A single tyrosine stood out on the target's side of this interface: it was the only aromatic residue in a helical patch crowded with lysines. The target was a GatB/YqeY domain-containing protein from an unclassified Parcubacteria group, and the binder was an 81-residue minibinder. Structures and binding effects alike were computed from models, and nothing here was measured.

Target sequence: MSLKQKIQEDLNSALKARENLKRVVLSSLLSAIHNKEIEKRTIQKLQEAAELTDEEIIKVIQTEIKKRKQAIELYEKGNRPELAKKEKEEMDILLKYILI
Starting binder sequence: SSEGYEEALEAVIHSDERFEEFKELARENEEVRRKLLEAFGDAVESILNDPEEASKYSPEEILKIKAMYEVLAEIERKRRQ

Predicted starting complex, target first:
Amino acid sequence: MSLKQKIQEDLNSALKARENLKRVVLSSLLSAIHNKEIEKRTIQKLQEAAELTDEEIIKVIQTEIKKRKQAIELYEKGNRPELAKKEKEEMDILLKYILI
Amino acid sequence: SSEGYEEALEAVIHSDERFEEFKELARENEEVRRKLLEAFGDAVESILNDPEEASKYSPEEILKIKAMYEVLAEIERKRRQ
């Protein structure tokens, strides 16, 4: 089972379980993956659908994590720990897909 | 991840909520303001001077980048008085 399929299955489970934060984060992640697939097809001038490999998807997830790490830094420097906590919760959802 | 805030810049332009929160942070914290001003200023300059870099953003995203930079610059200007 591909990493993309795992993410999609987890989104479906979050929808059924009404896990709203997880649903929003995974839906946003799948959109970022889709955008990267479009970019890959265009840049490489591929005639066929250009799905991302699992390794390429991991790089997308790492970028999404970096966005949240940088927001956390700014919120903490600005003494807004409640906003940093929300970002940490989103980041934790993403971290579960990164293998050591 | 400590070098500039390029990923936070992209997170801000895709979230109206973060956009407003970062404006408020910049009003309240000089270090945050200067870091954001540097990141958004660098982005504006890159977009103006590099068509390939500009093509990475939609027109709507470019408008948000410029809007944040202008707000940050105005806050910085007021602090000089």

That tyrosine was target Tyr75. Around it lay target Leu74, Gly78 and Leu83, with Lys66, Lys67, Lys77, Arg80 and Lys86 supplying positive charge and Glu73, Glu87 and Glu90 some negative charge. In the starting model, three parts of the binder met this surface. Its first loop and helix 1 ran along target Gln70 and Lys67, with binder Tyr5 against Gln70 and Leu74. Helix 2 placed binder Phe22 on Ala71, Leu74 and Tyr75, and Leu25 on Tyr75, Gly78 and Arg80. Helix 3 added binder Glu31, in a salt bridge with Lys77, and Val32. Each round below changed one or two binder residues in the current lead.

## Round 1: Glu7Tyr with Glu21Arg

This round paired Glu7Tyr on helix 1 with Glu21Arg on helix 2. Predicted binding was greatly improved, and the double variant became the current lead. Binder Glu7 had lain against target Lys66 and Lys67, with its backbone hydrogen-bonded to Gln70. Tyr7 kept all of that and also reached Thr63 and the side chain of Gln70, probably because its ring offered more surface. Arg21 still rested on target Tyr75 and Leu83 but gave up a salt bridge with Arg80 for a like charge nearby. The two edits were not separated, so neither can be credited alone.

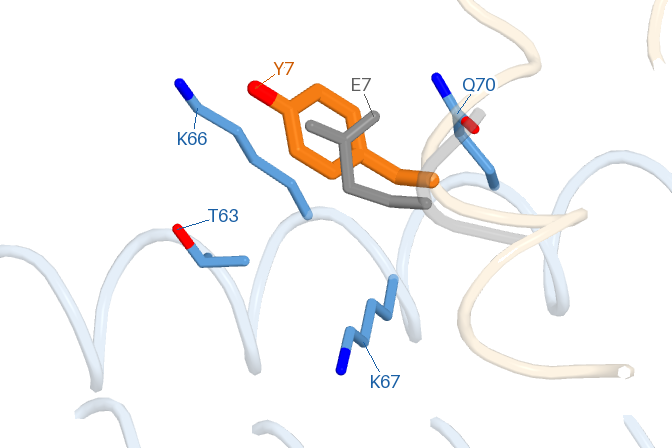
Glu7Tyr on the binder, old side chain gray and new one orange, beside target Thr63, Lys66, Lys67 and Gln70 in blue. In every panel, a dashed line is a polar contact in that particular model; a bond that most other predictions lack is treated as absent in the text.

## Round 2: Tyr5Val with Arg18Lys

Here Tyr5Val, in the first loop, was joined by Arg18Lys on helix 2. The pair was predicted to impair binding severely, and the current lead stayed in place. In the lead, binder Tyr5 touched target Gln70, Glu73 and Leu74 and hydrogen-bonded to Glu73, while Arg18 formed salt bridges with Glu87 and Glu90 despite sitting close to Arg68. The variant had no reliable modelled placement, so its new contacts are unknown. Valine lacks tyrosine's ring and hydroxyl, which may have mattered, but the share owed to Arg18Lys is unclear.

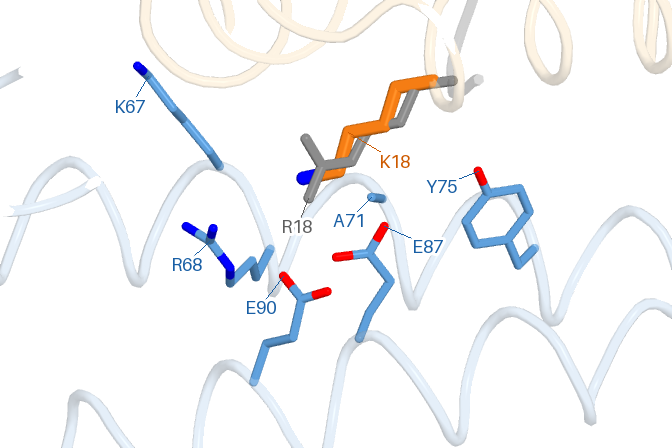
Arg18Lys laid onto the earlier design's pose, near target Arg68, Glu87 and Glu90.

## Round 3: Gly4Asn with Ala8Tyr

Two neighbors of Tyr5 changed together: Gly4Asn in the loop and Ala8Tyr on helix 1. The combination was computed to be strongly unfavorable and was not carried forward. Binder Gly4 and Ala8 had both made backbone hydrogen bonds to target Gln70, and both bonds were lost. Tyr8 did lie against Gln70 and Leu74, and binder Leu36 gained contact with Leu74, but Tyr5 lost its hold on Gln70 and Glu73. The added bulk probably disturbed this close-fitting segment, though the model cannot say which edit did more.

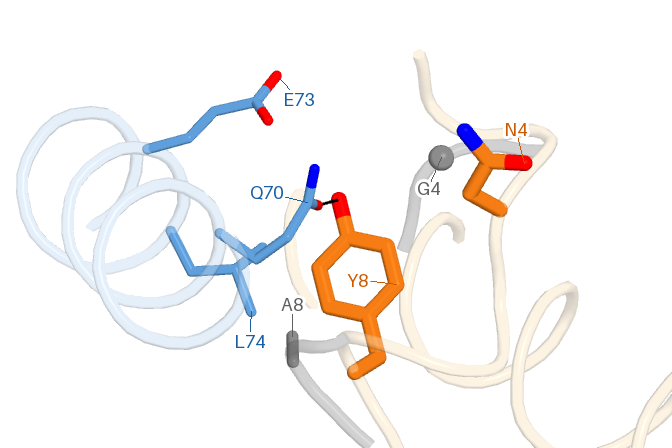
Gly4Asn and Ala8Tyr on the binder, near target Gln70, Glu73 and Leu74.

## Round 4: Phe22Tyr with Glu31Met

Phe22Tyr on helix 2 was tried with Glu31Met on helix 3. Predicted binding was sharply reduced, so the current lead was kept. Binder Phe22 had covered target Ala71, Leu74 and Tyr75, and Glu31 had held a salt bridge with Lys77. No dependable pose emerged for the variant. Methionine carries no charge to pair with Lys77, a plausible cost, but the effect of the hydroxyl added at position 22 could not be told apart from it.

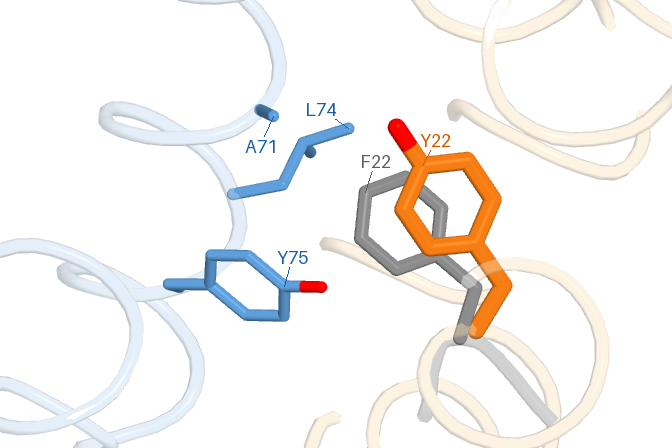
Phe22Tyr laid onto the earlier design's pose, near target Ala71, Leu74 and Tyr75.

## Round 5: Phe22Val

Position 22 was next tested by itself, with Phe22Val. This edit was predicted to impair binding by a wide margin, and the lead did not change. Val22 held no lasting contact with target Ala71, Leu74 or Tyr75, all of which Phe22 had covered. Elsewhere, binder Tyr5 lost its contacts with Gln70 and Glu73. Valine is probably too short to fill the space phenylalanine had occupied.

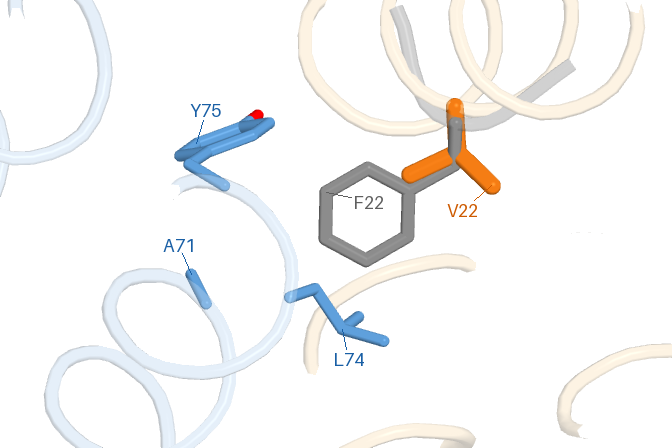
Phe22Val on the binder, near target Ala71, Leu74 and Tyr75.

## Round 6: Tyr7Trp

Tyr7Trp exchanged one aromatic residue for a larger one on helix 1. It was computed to be strongly unfavorable, and the lead stood. Binder Tyr7 had lain across target Thr63, Lys66, Lys67 and Gln70, with its backbone bonded to Gln70. The tryptophan variant could not be placed with any confidence, so the contacts do not show what failed. Its greater size is one possible cause.

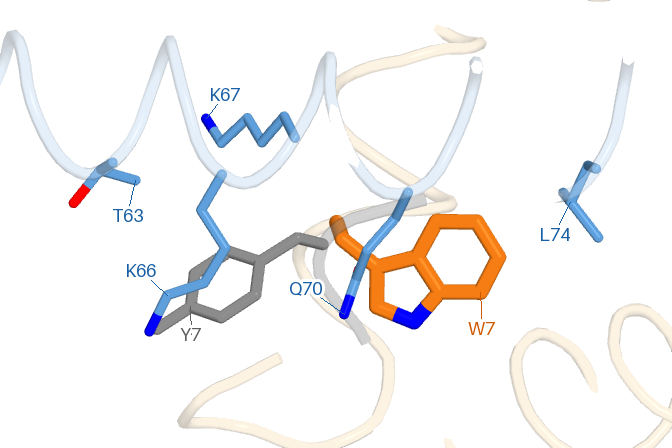
Tyr7Trp on the binder, near target Thr63, Lys66, Lys67 and Gln70.

## Round 7: Tyr5Leu with Leu25Phe

Tyr5Leu in the loop came with Leu25Phe on helix 2. Predicted binding fell heavily, and the pair was dropped. Binder Tyr5 had touched target Gln70, Glu73 and Leu74 and hydrogen-bonded to Glu73; Leu25 had rested on Tyr75 and Gly78. The modelled pose was too uncertain to read. Leucine cannot make the hydrogen bond to Glu73, which may have contributed, but Leu25Phe was never judged separately.

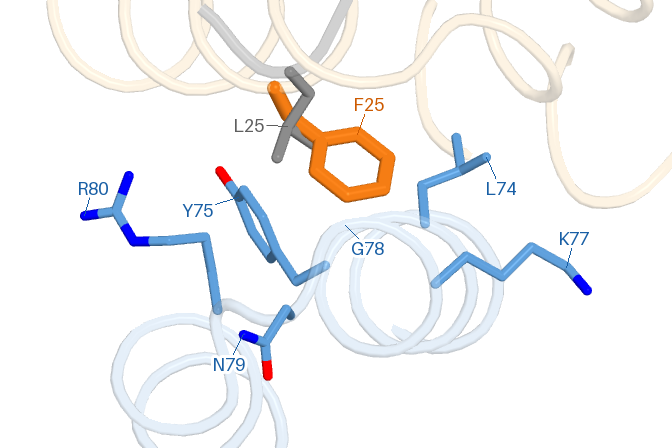
Leu25Phe laid onto the earlier design's pose, near target Tyr75, Gly78 and Arg80.

## Round 8: Tyr7Trp with Ala8Met

Tyr7Trp returned, this time alongside Ala8Met. The two together were predicted to impair binding badly, leaving the lead unchanged. Trp7 still met target Thr63, Lys66 and Gln70 but lost Lys67 and the backbone hydrogen bond to Gln70. Met8 made only slight contact with Gln70, where Ala8 had also had a backbone bond. Binder Gly4 and Tyr5 loosened from Gln70 too, and Tyr5 lost its hydrogen bond to Glu73. Two larger side chains in a row were probably hard to fit beside Gln70.

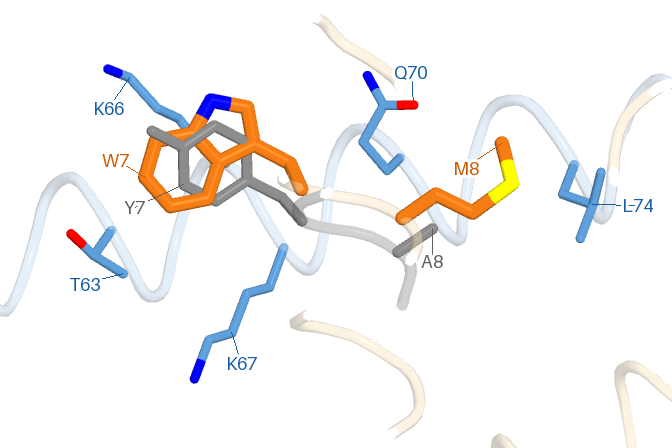
Tyr7Trp and Ala8Met on the binder, near target Thr63, Lys66, Lys67 and Gln70.

## Round 9: Tyr5Trp with His14Gln

Tyr5Trp was combined with His14Gln, farther along helix 1. Predicted binding was reduced, clearly but less drastically than in the preceding round, and the lead remained. Trp5 kept target Glu73 and Leu74 but lost contact with Gln70 and the hydrogen bond to Glu73. Gln14 gained a hydrogen bond to Lys67, and binder Glu31 lay against Lys77. Those gains evidently did not compensate; losing tyrosine's hydroxyl is a likely part of the cost.

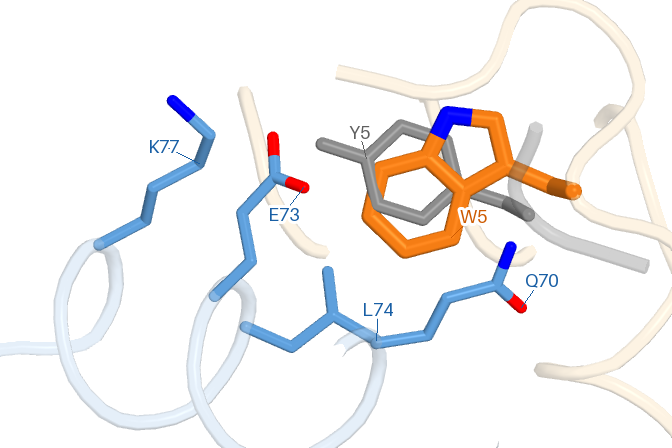
Tyr5Trp on the binder, near target Gln70, Glu73, Leu74 and Lys77.

## Round 10: Ala11Gln

Ala11Gln put a longer, polar side chain on helix 1. The edit was computed to be highly unfavorable and was not kept. Binder Ala11 had sat against target Lys67. With glutamine there, no trustworthy pose was found, so the lost contacts cannot be traced. A small residue may simply have suited the space better.

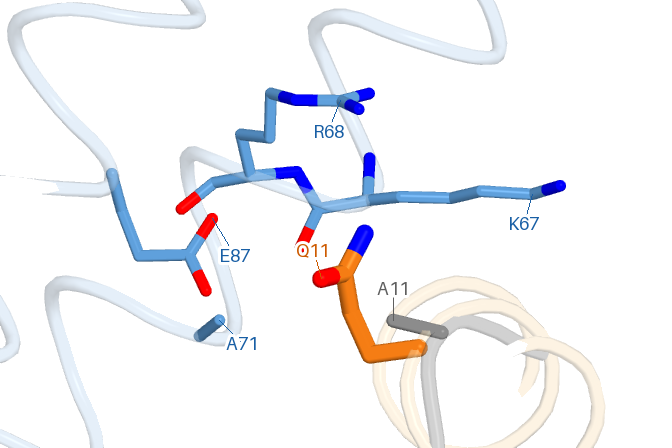
Ala11Gln laid onto the earlier design's pose, near target Lys67, Arg68, Ala71 and Glu87.

## Round 11: Tyr7Thr with Glu10Trp

Tyr7Thr and Glu10Trp altered two helix 1 positions at once. Predicted binding was greatly reduced, and the lead held. Binder Tyr7 had covered target Thr63, Lys66, Lys67 and Gln70, and Glu10 had rested on Lys67. The variant's placement was unreliable. Threonine offers far less surface than tyrosine, while tryptophan removes a negative charge near a lysine; either change could have hurt.

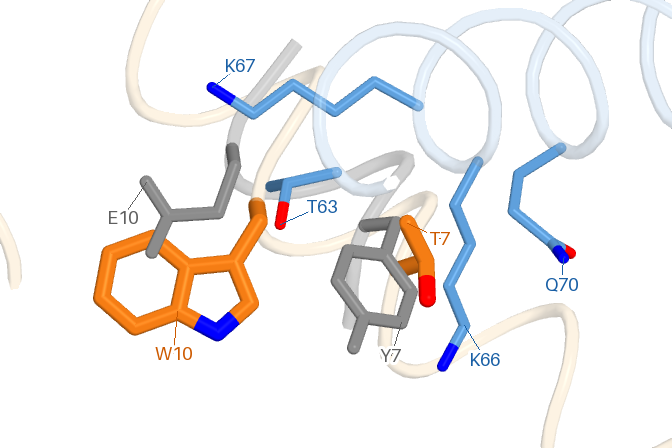
Tyr7Thr and Glu10Trp on the binder, near target Thr63, Lys66, Lys67 and Gln70.

## Round 12: Tyr7Glu with Glu10Arg

The same two positions now took charged residues, Tyr7Glu and Glu10Arg. Together they were predicted to impair binding severely, so the lead was retained. Tyr7's broad contact and Glu10's place on target Lys67 could no longer be modelled with confidence. Arginine near Lys67 would set like charges together, a plausible penalty, though restoring the original glutamate at position 7 may also have counted.

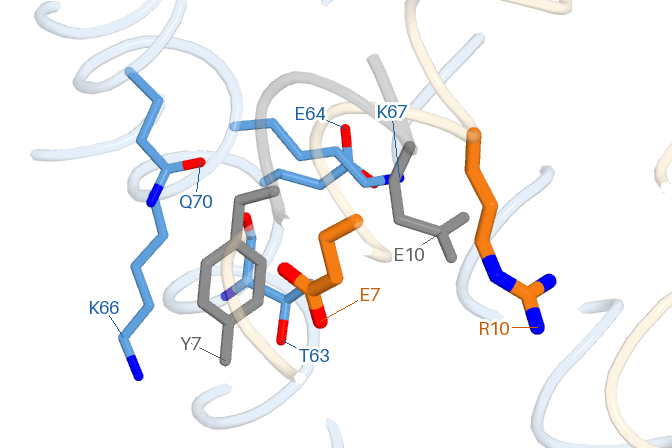
Tyr7Glu and Glu10Arg laid onto the earlier design's pose, near target Lys66, Lys67 and Gln70.

## Round 13: Gly4Trp

Gly4Trp replaced the smallest residue with the largest. It was computed to be very unfavorable, and the lead stayed put. Binder Gly4 had offered only its backbone, hydrogen-bonded to target Gln70. No clear pose was obtained for Trp4. The loop probably had little room for such a bulky side chain.

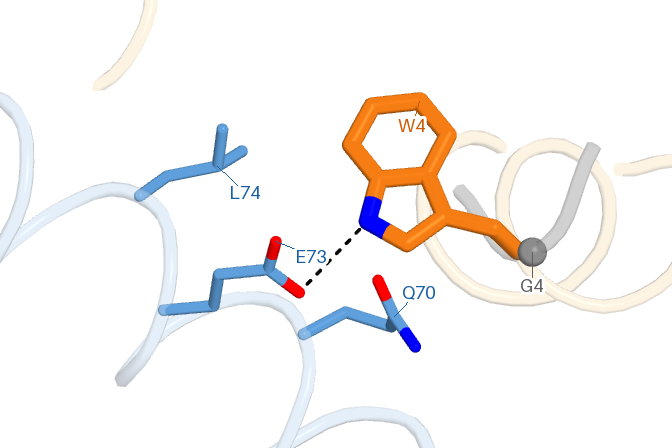
Gly4Trp on the binder, near target Gln70, Glu73 and Leu74.

## Round 14: Arg21Trp

Arg21Trp revisited a helix 2 position changed in the first round. Predicted binding dropped steeply, and the edit was rejected. Binder Arg21 had lain along target Tyr75 and Leu83, tolerating the like charge of Arg80. The tryptophan model gave no firm placement, so the contacts leave the loss unexplained; a rigid, bulky ring may have fitted less easily than arginine's flexible chain.

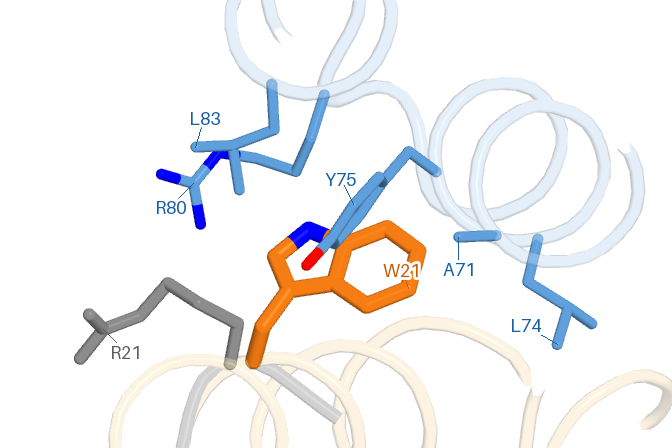
Arg21Trp laid onto the earlier design's pose, near target Tyr75, Arg80 and Leu83.

## Round 15: Tyr5Glu

Tyr5Glu tested a negative charge in the loop. Binding was predicted to be impaired, plainly though not drastically, and the lead was unchanged. Glu5 kept no stable contact with target Gln70, Glu73 or Leu74. Binder Gly4 and Tyr7 also lost their backbone bonds to Gln70, while Glu31 gained contact with Lys77. Repulsion between Glu5 and the target's Glu73 is the likeliest reason.

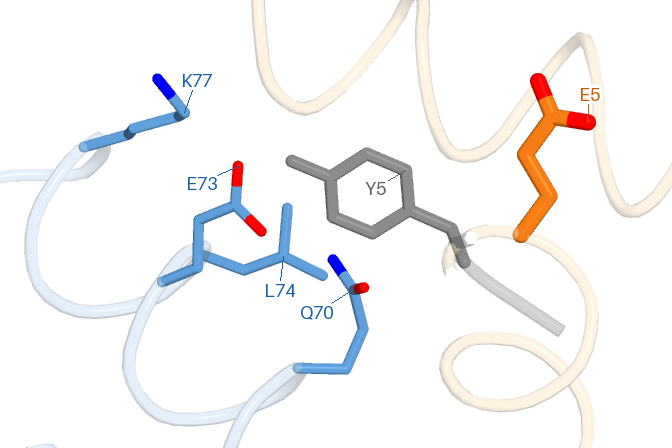
Tyr5Glu on the binder, near target Gln70, Glu73, Leu74 and Lys77.

## Round 16: Phe22Met

Phe22Met returned to the middle of helix 2. Predicted binding was improved, and this variant became the current lead. Met22 touched the same target residues as Phe22 had: Ala71, Leu74 and Tyr75. Binder Glu31 now also lay against Lys77, and Leu36 against Leu74. Methionine is long, flexible and greasy, which probably let it keep the contact while its surroundings settled closer.

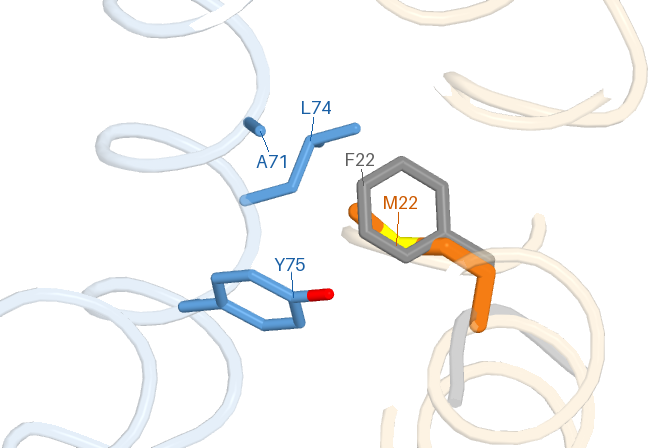
Phe22Met on the binder, near target Ala71, Leu74 and Tyr75.

## Round 17: Glu6Asp with Glu10Asp

Glu6Asp and Glu10Asp each shortened an acidic side chain on helix 1. The pair was computed to be unfavorable, and the lead was kept. Asp6 lost the slight contact Glu6 had made with target Gln70, whereas Asp10 still rested on Lys67. Binder Gly4 lost its backbone bond to Gln70, and Tyr5 lost its contact there and its hydrogen bond to Glu73. The shorter reach of aspartate may have contributed, but the two edits cannot be separated.

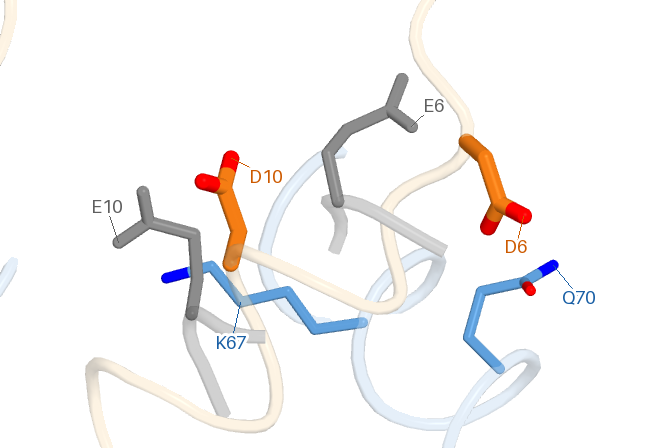
Glu6Asp and Glu10Asp on the binder, near target Lys67 and Gln70.

## Round 18: Glu6Ser with Glu17Leu

Glu6Ser on helix 1 was paired with Glu17Leu at the start of helix 2. Predicted binding was reduced, and the lead remained. Ser6 made no lasting contact with target Gln70, and Leu17 only grazed Lys86, where Glu17 had formed a salt bridge. Binder Glu24 also lost its salt bridge with Arg80, and Tyr5 its packing against Glu73. Leucine has no charge to offer Lys86, a probable part of the loss.

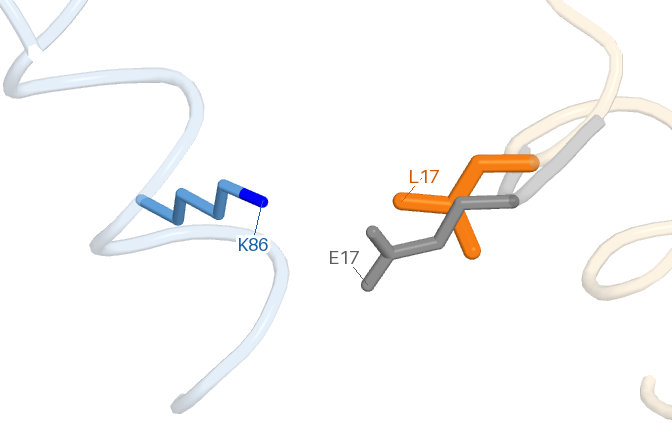
Glu17Leu on the binder, near target Lys86.

## The design that came through

The best design carried Glu7Tyr, Glu21Arg and Phe22Met, and its predicted binding was far better than the starting design's.

Final binder sequence: SSEGYEYALEAVIHSDERFERMKELARENEEVRRKLLEAFGDAVESILNDPEEASKYSPEEILKIKAMYEVLAEIERKRRQ

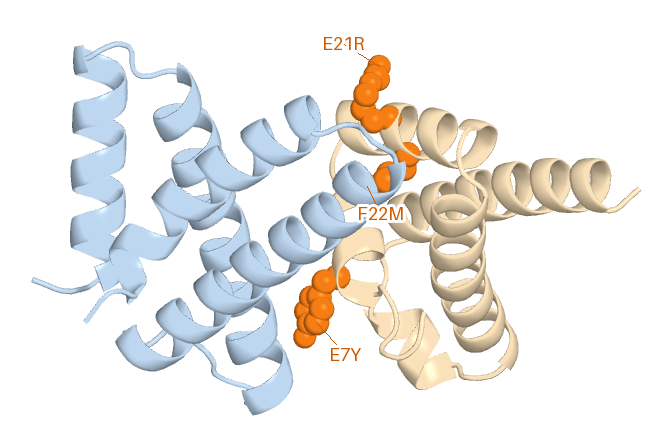
The whole final complex, target pale blue and binder pale orange, with the side chains that differ from the start as orange spheres.

## What this target wants from a binder

The predictions favored a close-fitting first loop and helix 1 around target Gln70. Position 4 was best left as glycine: tryptophan alone was strongly unfavorable there, and asparagine failed alongside another edit. Position 5 favored tyrosine, which combined contact with Gln70 and Leu74 with a hydrogen bond to Glu73. Glutamate alone was worse, and valine, leucine and tryptophan all lost in pairs.

Position 7 favored tyrosine over target Thr63, Lys66, Lys67 and Gln70. Tryptophan was worse even by itself, so more aromatic bulk was no help. Small residues looked safest at positions 8 and 11, with firmer support at 11, where glutamine failed alone.

On helix 2, position 22 wanted a long, greasy, flexible side chain against Ala71, Leu74 and Tyr75. Methionine beat phenylalanine, and valine was far worse. Arginine served at position 21 and tryptophan did not, but arginine's own advantage over glutamate was never isolated.

Acidic residues suited the target's basic patches: binder Glu10 by Lys67, Glu17 by Lys86, Glu24 by Arg80 and Glu31 by Lys77. Binder Arg18 answered Glu87 and Glu90. Support for these is softer, because edits at 10, 17, 18 and 31 were tested only in pairs, and position 24 was never changed. The things to avoid were bulk beside Gln70, negative charge facing Glu73, and a short side chain at position 22.